Engineer: The target is an Ig-like domain-containing protein from Eutheria: MITEFLSLLCLGLSMGFEDEKKNETLTKPYLSALPSPVVEWGGNVTLRCQGHFQNVTFMLGKLQDSGYREEQRSAGHTAEFFLTNLEPKDSGTYFCAYKTMASQEWSEQSEHLQLEVTDDRGKHRAPPAGK

The starting nanobody, numbered sequentially along its chain, is: QVQLQESGGGLVQAGGSLRLSCAASEHTLSIMALGWFRQAPGKEREFVAAIRVIDDSPYYADSVKGRFTISRDNAKRTQYLQMSSLKPEDTAVYYCAASESLALPRRLERYQYWGQGTQVTVSS

Backbone model:
């Protein structure tokens, strides 16, 4: 890595900046599941999409269901998608991306995240009414 | 692996219309954008139109806006390019393409899968 960095410096003014600019401008966000990508039937999960720029629109998609999407404008670098009362049919491969407001260009999609909703019928955990 | 086949090319008079079709061989899953590119003799392959699969957002080169319409049929795994008001400068080999990337659908380097091409010739 040091050798590659020095090589870029030796090539002149634009070499390193162009590569870094391209990567940072359109770099894929990070998608994670909180508290876990494995959820019981009726449970909830937060899918967090963390990007690299402020004031972007995030989207959440599902790989095998092109009709599924959620969008969220965020002032910060992150969007949180709250998925509630999940059923086994909500299982699948999720991804996120963001687009800049200025150019309307999409980033690369995140690494894919597998969400699993177990078939634990009858476990309906209403928001805790009591402990 | 996705394989793409174009059809619908041919000879048409200026001002005429033509619809290109592109069928995908595979029911798999990671395709995020579908596109059309064209190459005239002696020129570089250039962007014509694209559509993002996740939201059907269309993109067009300035030279074809208002004349060409990209669409797709999810059930048939087929994309279409409806070309209207054709001009001699639209003469080219047209290629359909598919990408696993959401980003930069106008850029040909984003496309991993390509058809063989179909000739469109617009006579004066």
């Amino acid at each position: 890595m040091i050798t590659e960095f020095l090589s870029l410096l030796c090539l002149g003014l634009s070499m390193g900046f162009e590569d870094e600019k391209k990567n940072e401008t359109l770099t894929k966000p990070y998608l994670s599941a909180l508290p876990s990508p494995v959820v019981e039937w009726g449970g909830n999960v937060t899918l967090r999409c963390q990007g690299h720029f402020q004031n972007v629109t995030f989207m959440l998609g599902k790989l095998q269901d092109s009709g599924y999407r959620e969008e969220q404008r965020s002032a910060g670098h992150t969007a949180e998608f709250f998925l509630t009362n999940l059923e086994p049919k909500d299982s699948g491969t999720y991804f996120c991306a963001y687009k800049t407001m200025a150019s309307q260009e999409w980033s690369e999609q995140s690494e894919h995240l597998q969400l699993e909703v177990t078939d634990d019928r009858g476990k309906h955990r209403a928001p805790p009414a009591g402990k | 692996q996705v394989q793409l086949q174009e059809s619908g090319g041919g000879l048409v008079q200026a001002g005429g219309s033509l619809r290109l079709s592109c069928a995908a061989s595979e029911h798999t899953l990671s395709i995020m954008a579908l596109g059309w590119f064209r190459q005239a003799p002696g020129k570089e392959r250039e962007f014509v139109a694209a559509i993002r699969v996740i939201d059907d957002s269309p993109y067009y080169a300035d030279s074809v806006k208002g004349r060409f319409t990209i669409s797709r049929d999810n059930a048939k795994r087929t994309q279409y390019l409806q070309m209207s008001s054709l001009k001699p400068e639209d003469t080219a080999v047209y290629y359909c393409a598919a990408s696993e990337s959401l980003a930069l659908p106008r850029r040909l380097e984003r496309y991993q899968y390509w058809g063989q091409g179909t000739q469109v010739t617009v006579s004066s």

Analyst: Every structure and binding effect discussed here is a computed prediction rather than a measurement.

Engineer: Is R52->G/L102->P/L104->V tolerated without loss of affinity?

Analyst: No, predicted affinity falls sharply. Originally, the binder's R52 in CDR2 and L102 in CDR3 both rest against target W106, while L104 has no stable partner. The variant cannot be placed reliably on the target. Stripping two side chains from the tryptophan may be responsible, but the three substitutions cannot be separated.

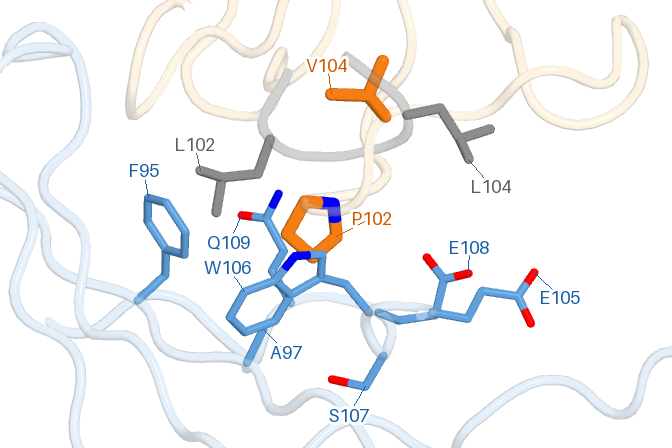
L102->P and L104->V near target W106, E108 and Q109, with old side chains gray, new ones orange and target residues blue. In every panel, a dashed line is a polar contact in that particular model; the text goes by what most predictions agree on, which may be fewer bonds.

Engineer: I need a binder at least as good as the incumbent, our best design so far. Does P105->R clear that bar?

Analyst: No, it is predicted to fall far short. The binder's P105 has no lasting target contact, yet arginine there leaves the binding mode uncertain. Proline restricts the backbone, so it may hold CDR3 in a useful shape.

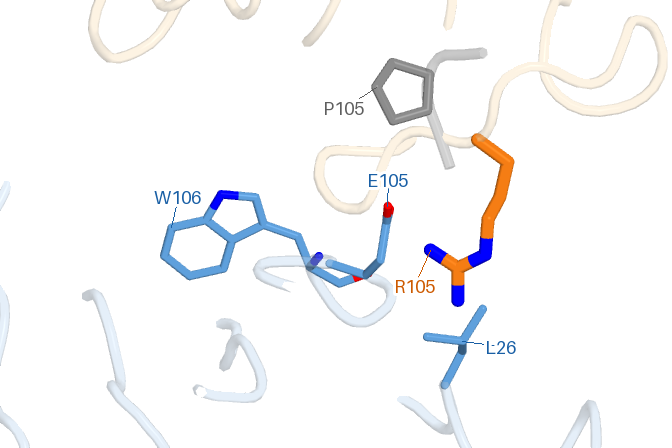
P105->R overlaid on the earlier design's pose, with target L26, E105 and W106.

Engineer: How does R52->L/S101->K affect recognition of the target?

Analyst: Predicted recognition improves, and this becomes the incumbent. Both positions actually loosen their contacts: L52 only grazes target W106, and K101 in CDR3 brushes target E108 and Q109 where serine hydrogen-bonded to E108. Elsewhere, binder D55 gains a backbone hydrogen bond and D56 a salt bridge, both with target R69, while binder L102 gains a backbone hydrogen bond to target Q109. The benefit may come from those neighbours settling differently.

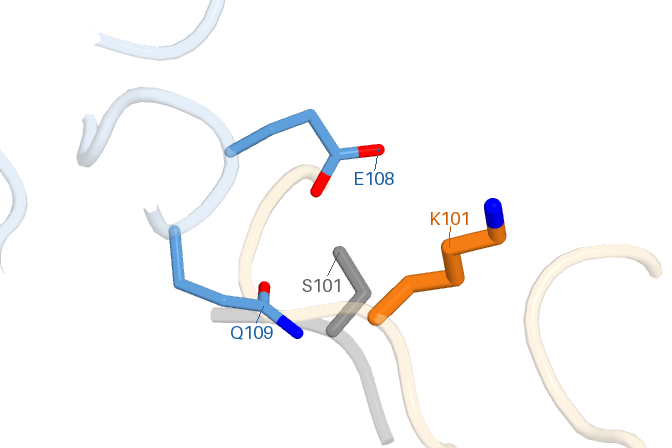
S101->K beside target E108 and Q109.

Engineer: Would T28->I/L29->Y/R107->L be a gain or a loss for binding?

Analyst: A predicted gain, so all three carry forward. In CDR1, the incumbent's L29 lies against target L63, whereas tyrosine spans both L63 and Q64. Position 28 has no regular partner either way, and CDR3 position 107 trades a hydrogen bond with target N23 for a glancing touch. The ring's broader coverage of a target loop is a plausible cause, though it is not isolated.

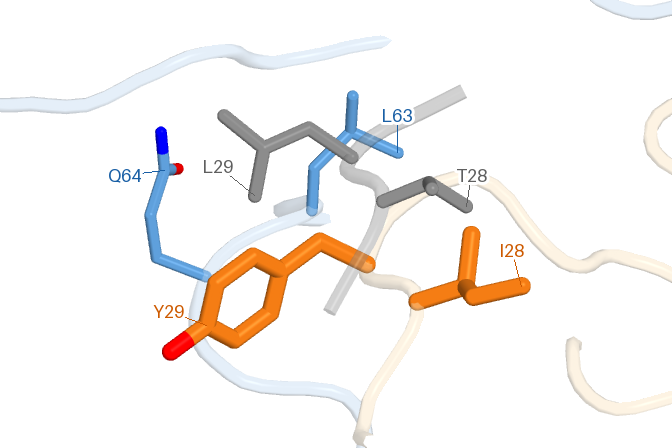
L29->Y and T28->I with target L63 and Q64.

Engineer: Which direction does affinity move with I54->Y?

Analyst: Upward in the prediction, giving a new incumbent. The isoleucine in CDR2 contacts target M59 and W106. Tyrosine leaves W106 but reaches M59, K62 and F95 on the target's strands and S66 in a loop. It keeps a backbone hydrogen bond with target R69 and adds a bond to the backbone of target K62. A large ring with a polar tip seems to suit this greasy patch and its polar edge, even though binder D55 loses a salt bridge to target K99.

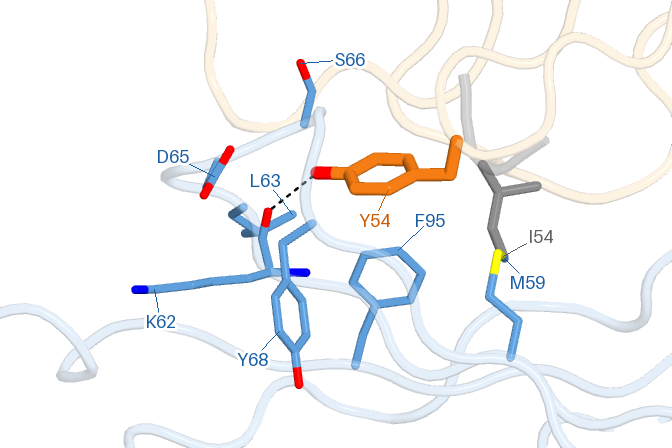
I54->Y among target M59, K62, S66 and F95.

Engineer: Does L104->G/L108->A tend to improve or spoil binding?

Analyst: It tends to spoil predicted binding. The binder's L104 leans on target T25, which glycine hardly reaches, and position 108 has no persistent contact as either residue. New contacts, binder V53 with target S66 and binder L102 with target M59 and Q109, do not compensate. Trimming both leucines may loosen CDR3.

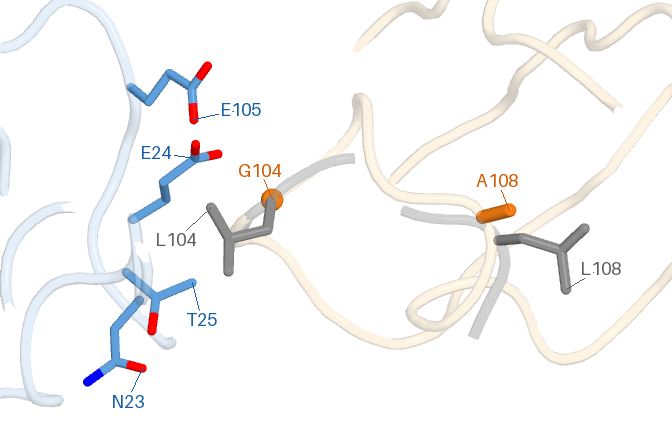
L104->G and L108->A with target N23, E24, T25 and E105.

Engineer: Is Y29->F/Y54->G/L102->V tolerated without loss of affinity?

Analyst: No, the predicted loss is large, and no dependable arrangement emerges. The binder gives up the Y29 hydroxyl near target L63 and Q64, the whole Y54 ring, and part of the side chain that meets target W106 and Q109. Losing the ring is a natural suspect, but any of the three could contribute.

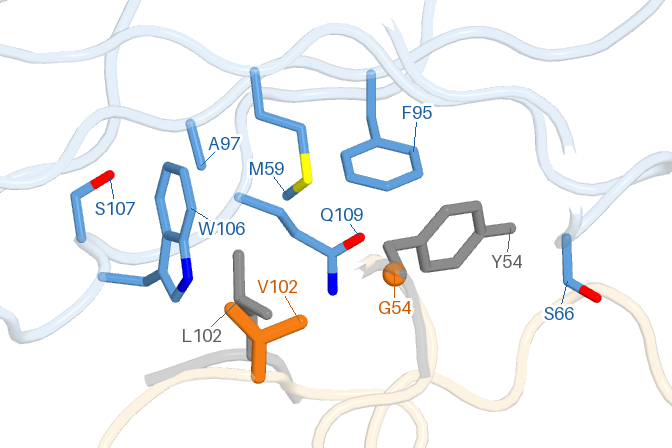
Y54->G and L102->V overlaid on the earlier design's pose, with target M59, F95, W106 and Q109.

Engineer: Does P58->T/Q112->V clear the bar set by the incumbent?

Analyst: It roughly matches it in predicted binding, so the incumbent stays. Neither binder position, 58 in CDR2 or 112 in CDR3, consistently meets the target before or after. Binder L102 picks up a backbone hydrogen bond to target Q109, with no evident benefit.

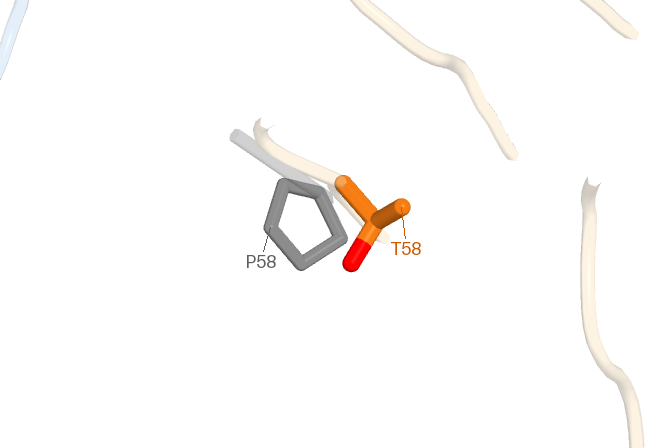
P58->T, with no target residue near enough to draw.

Engineer: What does D55->Y/A103->Y do to recognition?

Analyst: Predicted recognition suffers badly. Binder D55 swaps its hydrogen bond with target W106 for ring contacts with M59, R69 and W106. Position 103, formerly touching only target E108, now also reaches L26 and S107, and binder L102 adds backbone hydrogen bonds. However, binder Y54 loses target M59, and binder R106 loses its salt bridge with target E105. The added bulk seems to displace interactions worth more than those it creates.

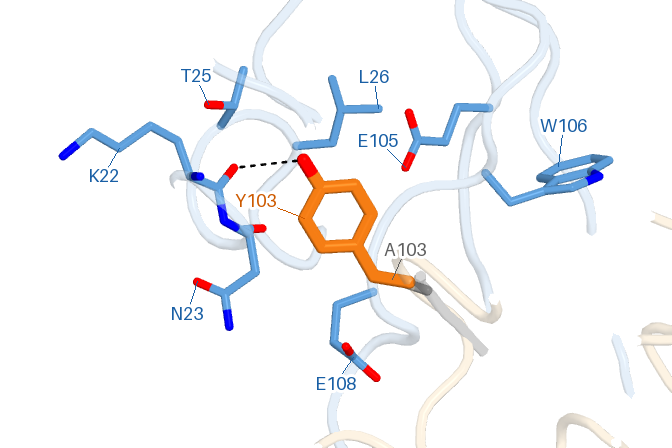
A103->Y beside target T25, L26, W106 and E108.

Engineer: Would L102->N be a gain or a loss?

Analyst: A large predicted loss. The binder's leucine nestles against target W106 and Q109, and with asparagine no trustworthy complex is modelled. The two residues are similar in size, which suggests that a polar amide is a poor replacement for hydrocarbon beside the tryptophan.

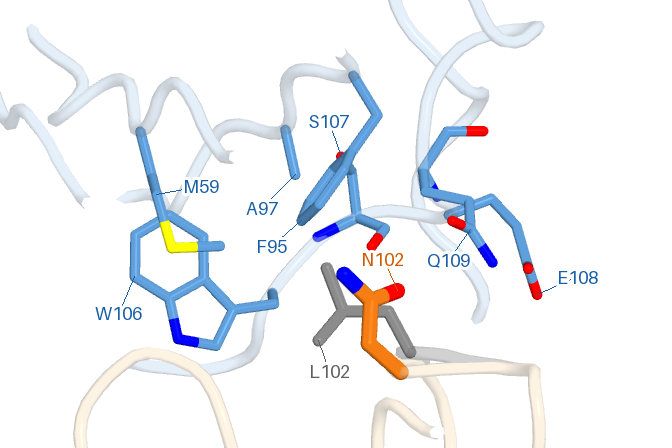
L102->N overlaid on the earlier design's pose, with target F95, A97, W106 and Q109.

Engineer: Which way does affinity move with E100->D/R110->M?

Analyst: Steeply downward, by prediction. In the incumbent's CDR3, E100 makes a backbone hydrogen bond with target Q109, and R110 forms a salt bridge with target E108. The variant has no convincing placement. Methionine cannot supply that positive charge, and the shorter aspartate might disturb the loop, so either or both may matter.

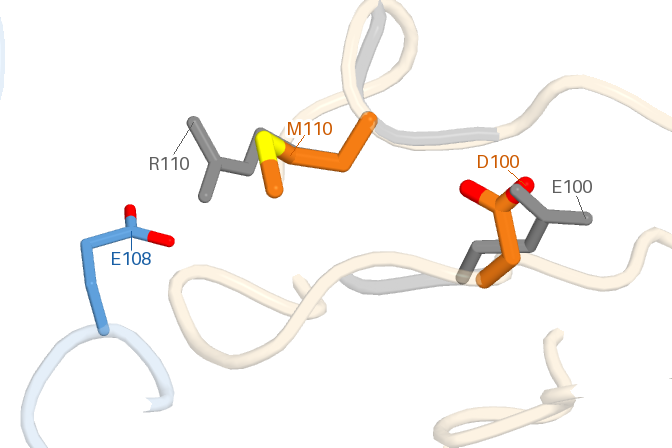
E100->D and R110->M overlaid on the earlier design's pose, with target E108.

Engineer: Does D55->L/L104->V/E109->Q tend to improve or spoil binding?

Analyst: It is expected to spoil it severely. Binder L55 lies against target E71 and W106 but lacks aspartate's hydrogen bond to W106. V104 merely skims target T25 and E105, and binder position 109 remains without a stable partner. Binder Y54 also loses its bond to the target's K62 backbone. As with tyrosine at 55, the neighbouring ring is disturbed, though both trials include other substitutions.

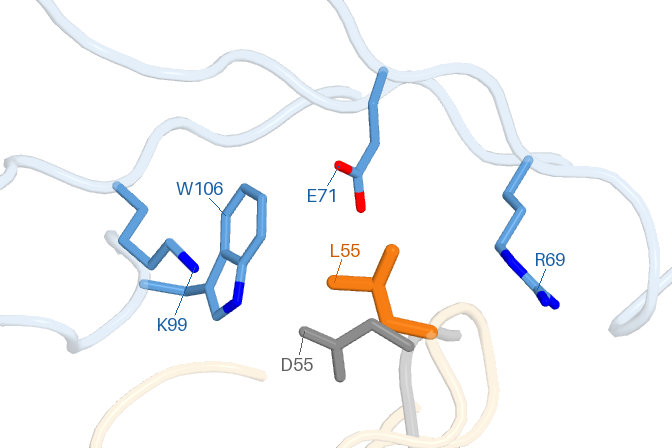
D55->L with target R69, E71, K99 and W106.

Engineer: Is Y54->V/Y59->G/L102->F tolerated?

Analyst: No, computed affinity drops heavily, and the binder's position becomes uncertain. Valine lacks the reach of Y54, and glycine removes a CDR2 ring that lightly touches target Q104 and E105. Phenylalanine keeps position 102 hydrophobic but may crowd target W106 and Q109. Their individual effects are unresolved.

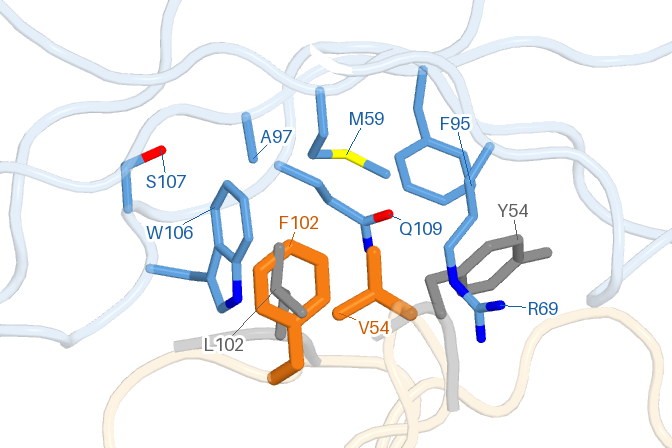
Y54->V and L102->F with target M59, R69, F95 and W106.

Engineer: Does L108->A alone clear the incumbent's bar?

Analyst: No, its predicted binding falls far short. Neither residue at binder position 108 holds a target contact, and the only loss is between binder Y54 and target K62. The leucine may support the binder's own structure. The contacts explain neither the size of the drop nor why it is milder alongside L104->G.

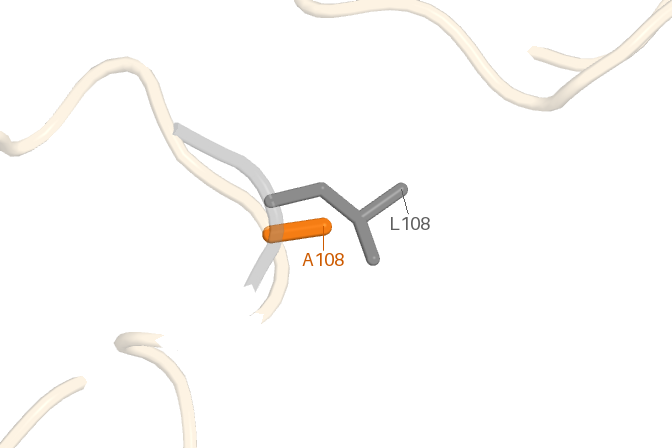
L108->A, with no target residue within drawing range.

Engineer: How does Y54->L affect recognition?

Analyst: Predicted recognition suffers. The binder's leucine retains target M59, F95 and the backbone bond with R69, and also meets W106, while binder D55 gains a backbone bond with R69. But the contacts with target K62 and S66 disappear, including the hydrogen bond to K62. Like the original isoleucine, leucine apparently serves the hydrophobic patch without reaching its polar edge.

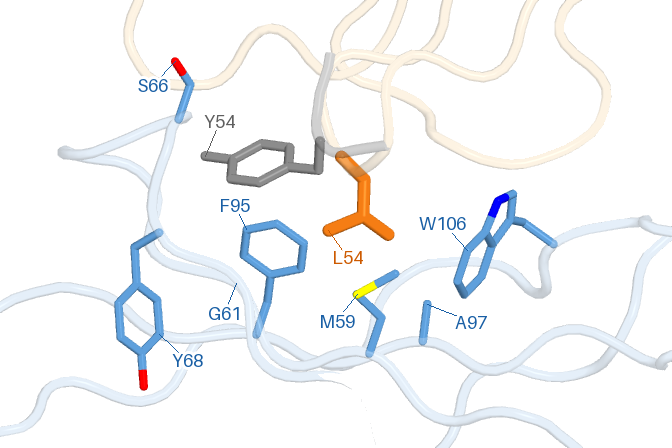
Y54->L among target M59, S66, F95 and W106.

Engineer: Would Q112->V alone be a gain or a loss?

Analyst: Neither, according to the prediction, so it is not kept. Binder position 112 still has no steady partner. Binder L102 adds contact with target M59 and a backbone hydrogen bond to target Q109, without an appreciable effect.

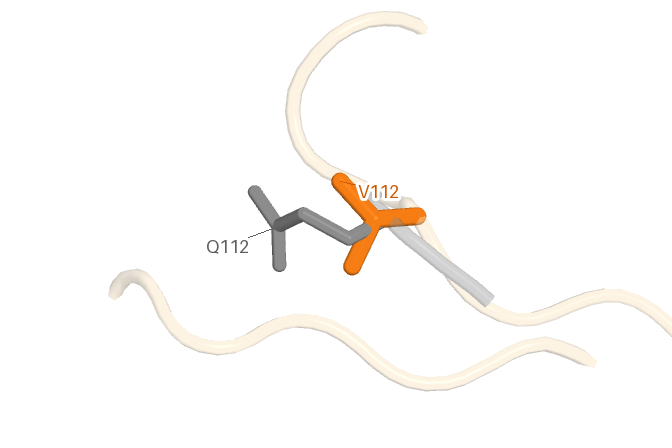
Q112->V, with no target residue close enough to show.

Engineer: Which direction does affinity move with Y54->F/P58->T/L104->G?

Analyst: Far downward in the prediction. Binder F54 contacts target M59, R69 and W106 and keeps the backbone bond with R69, but loses K62, S66 and F95. Binder G104 lets go of target T25, which binder A103 now touches, and T58 stays out of contact. The missing hydroxyl may help explain the ring's shift, although L104->G also features in an earlier loss and could share the blame.

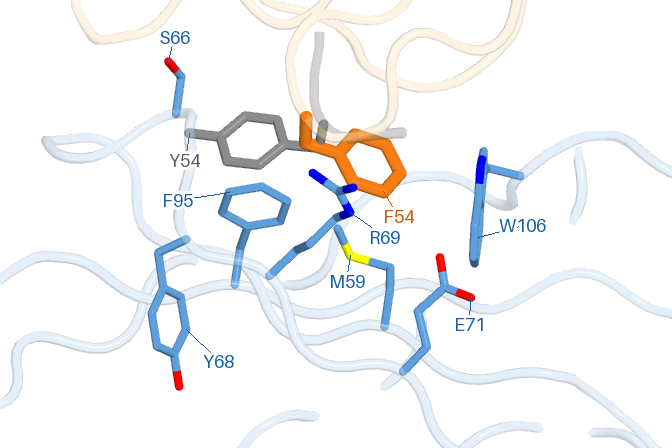
Y54->F with target M59, R69, F95 and W106.

Engineer: Which design is best overall?

Analyst: The one carrying T28->I/L29->Y/R52->L/I54->Y/S101->K/R107->L. It is predicted to bind far better than the start, with moderate confidence in the modelled interface. Its sequence is: QVQLQESGGGLVQAGGSLRLSCAASEHIYSIMALGWFRQAPGKEREFVAAILVYDDSPYYADSVKGRFTISRDNAKRTQYLQMSSLKPEDTAVYYCAASEKLALPRLLERYQYWGQGTQVTVSS

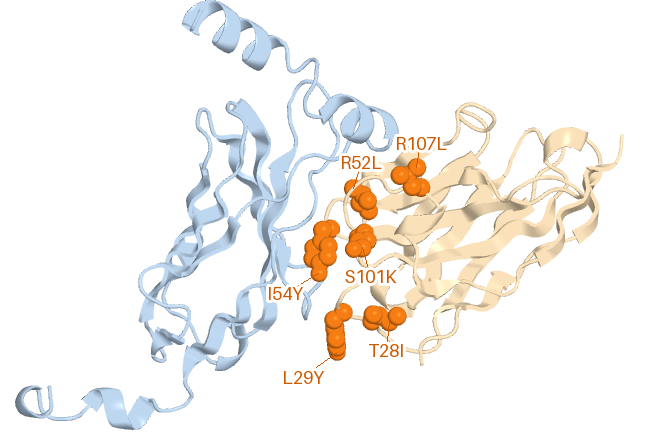
The whole final complex, with the target pale blue, the binder pale orange and side chains that differ from the start as orange spheres.

Engineer: What does this target want from a binder?

Analyst: The predictions favor tyrosine at binder position 54, covering target M59 and F95 and hydrogen-bonding to the K62 backbone, and a nonpolar leucine at 102 against target W106 and Q109. Single substitutions support both choices.

With less direct evidence, they favor binder Y29 over target L63 and Q64, D55 hydrogen-bonding to target W106, a small residue at 103, and L104 against target T25. Positive binder residues R106 and R110 pair with target E105 and E108. Binder M32 against target F95 and Q109, E100 bonding to target Q109, and framework N74 bonding to target S66 complete the modelled interface.

The predictions argue against shrinking binder position 54, making 102 polar, or adding bulk at 55 and 103 together. They also favor keeping P105 and L108, which appear to matter without steady target contacts, whereas positions 58 and 112 tolerate the replacements tried.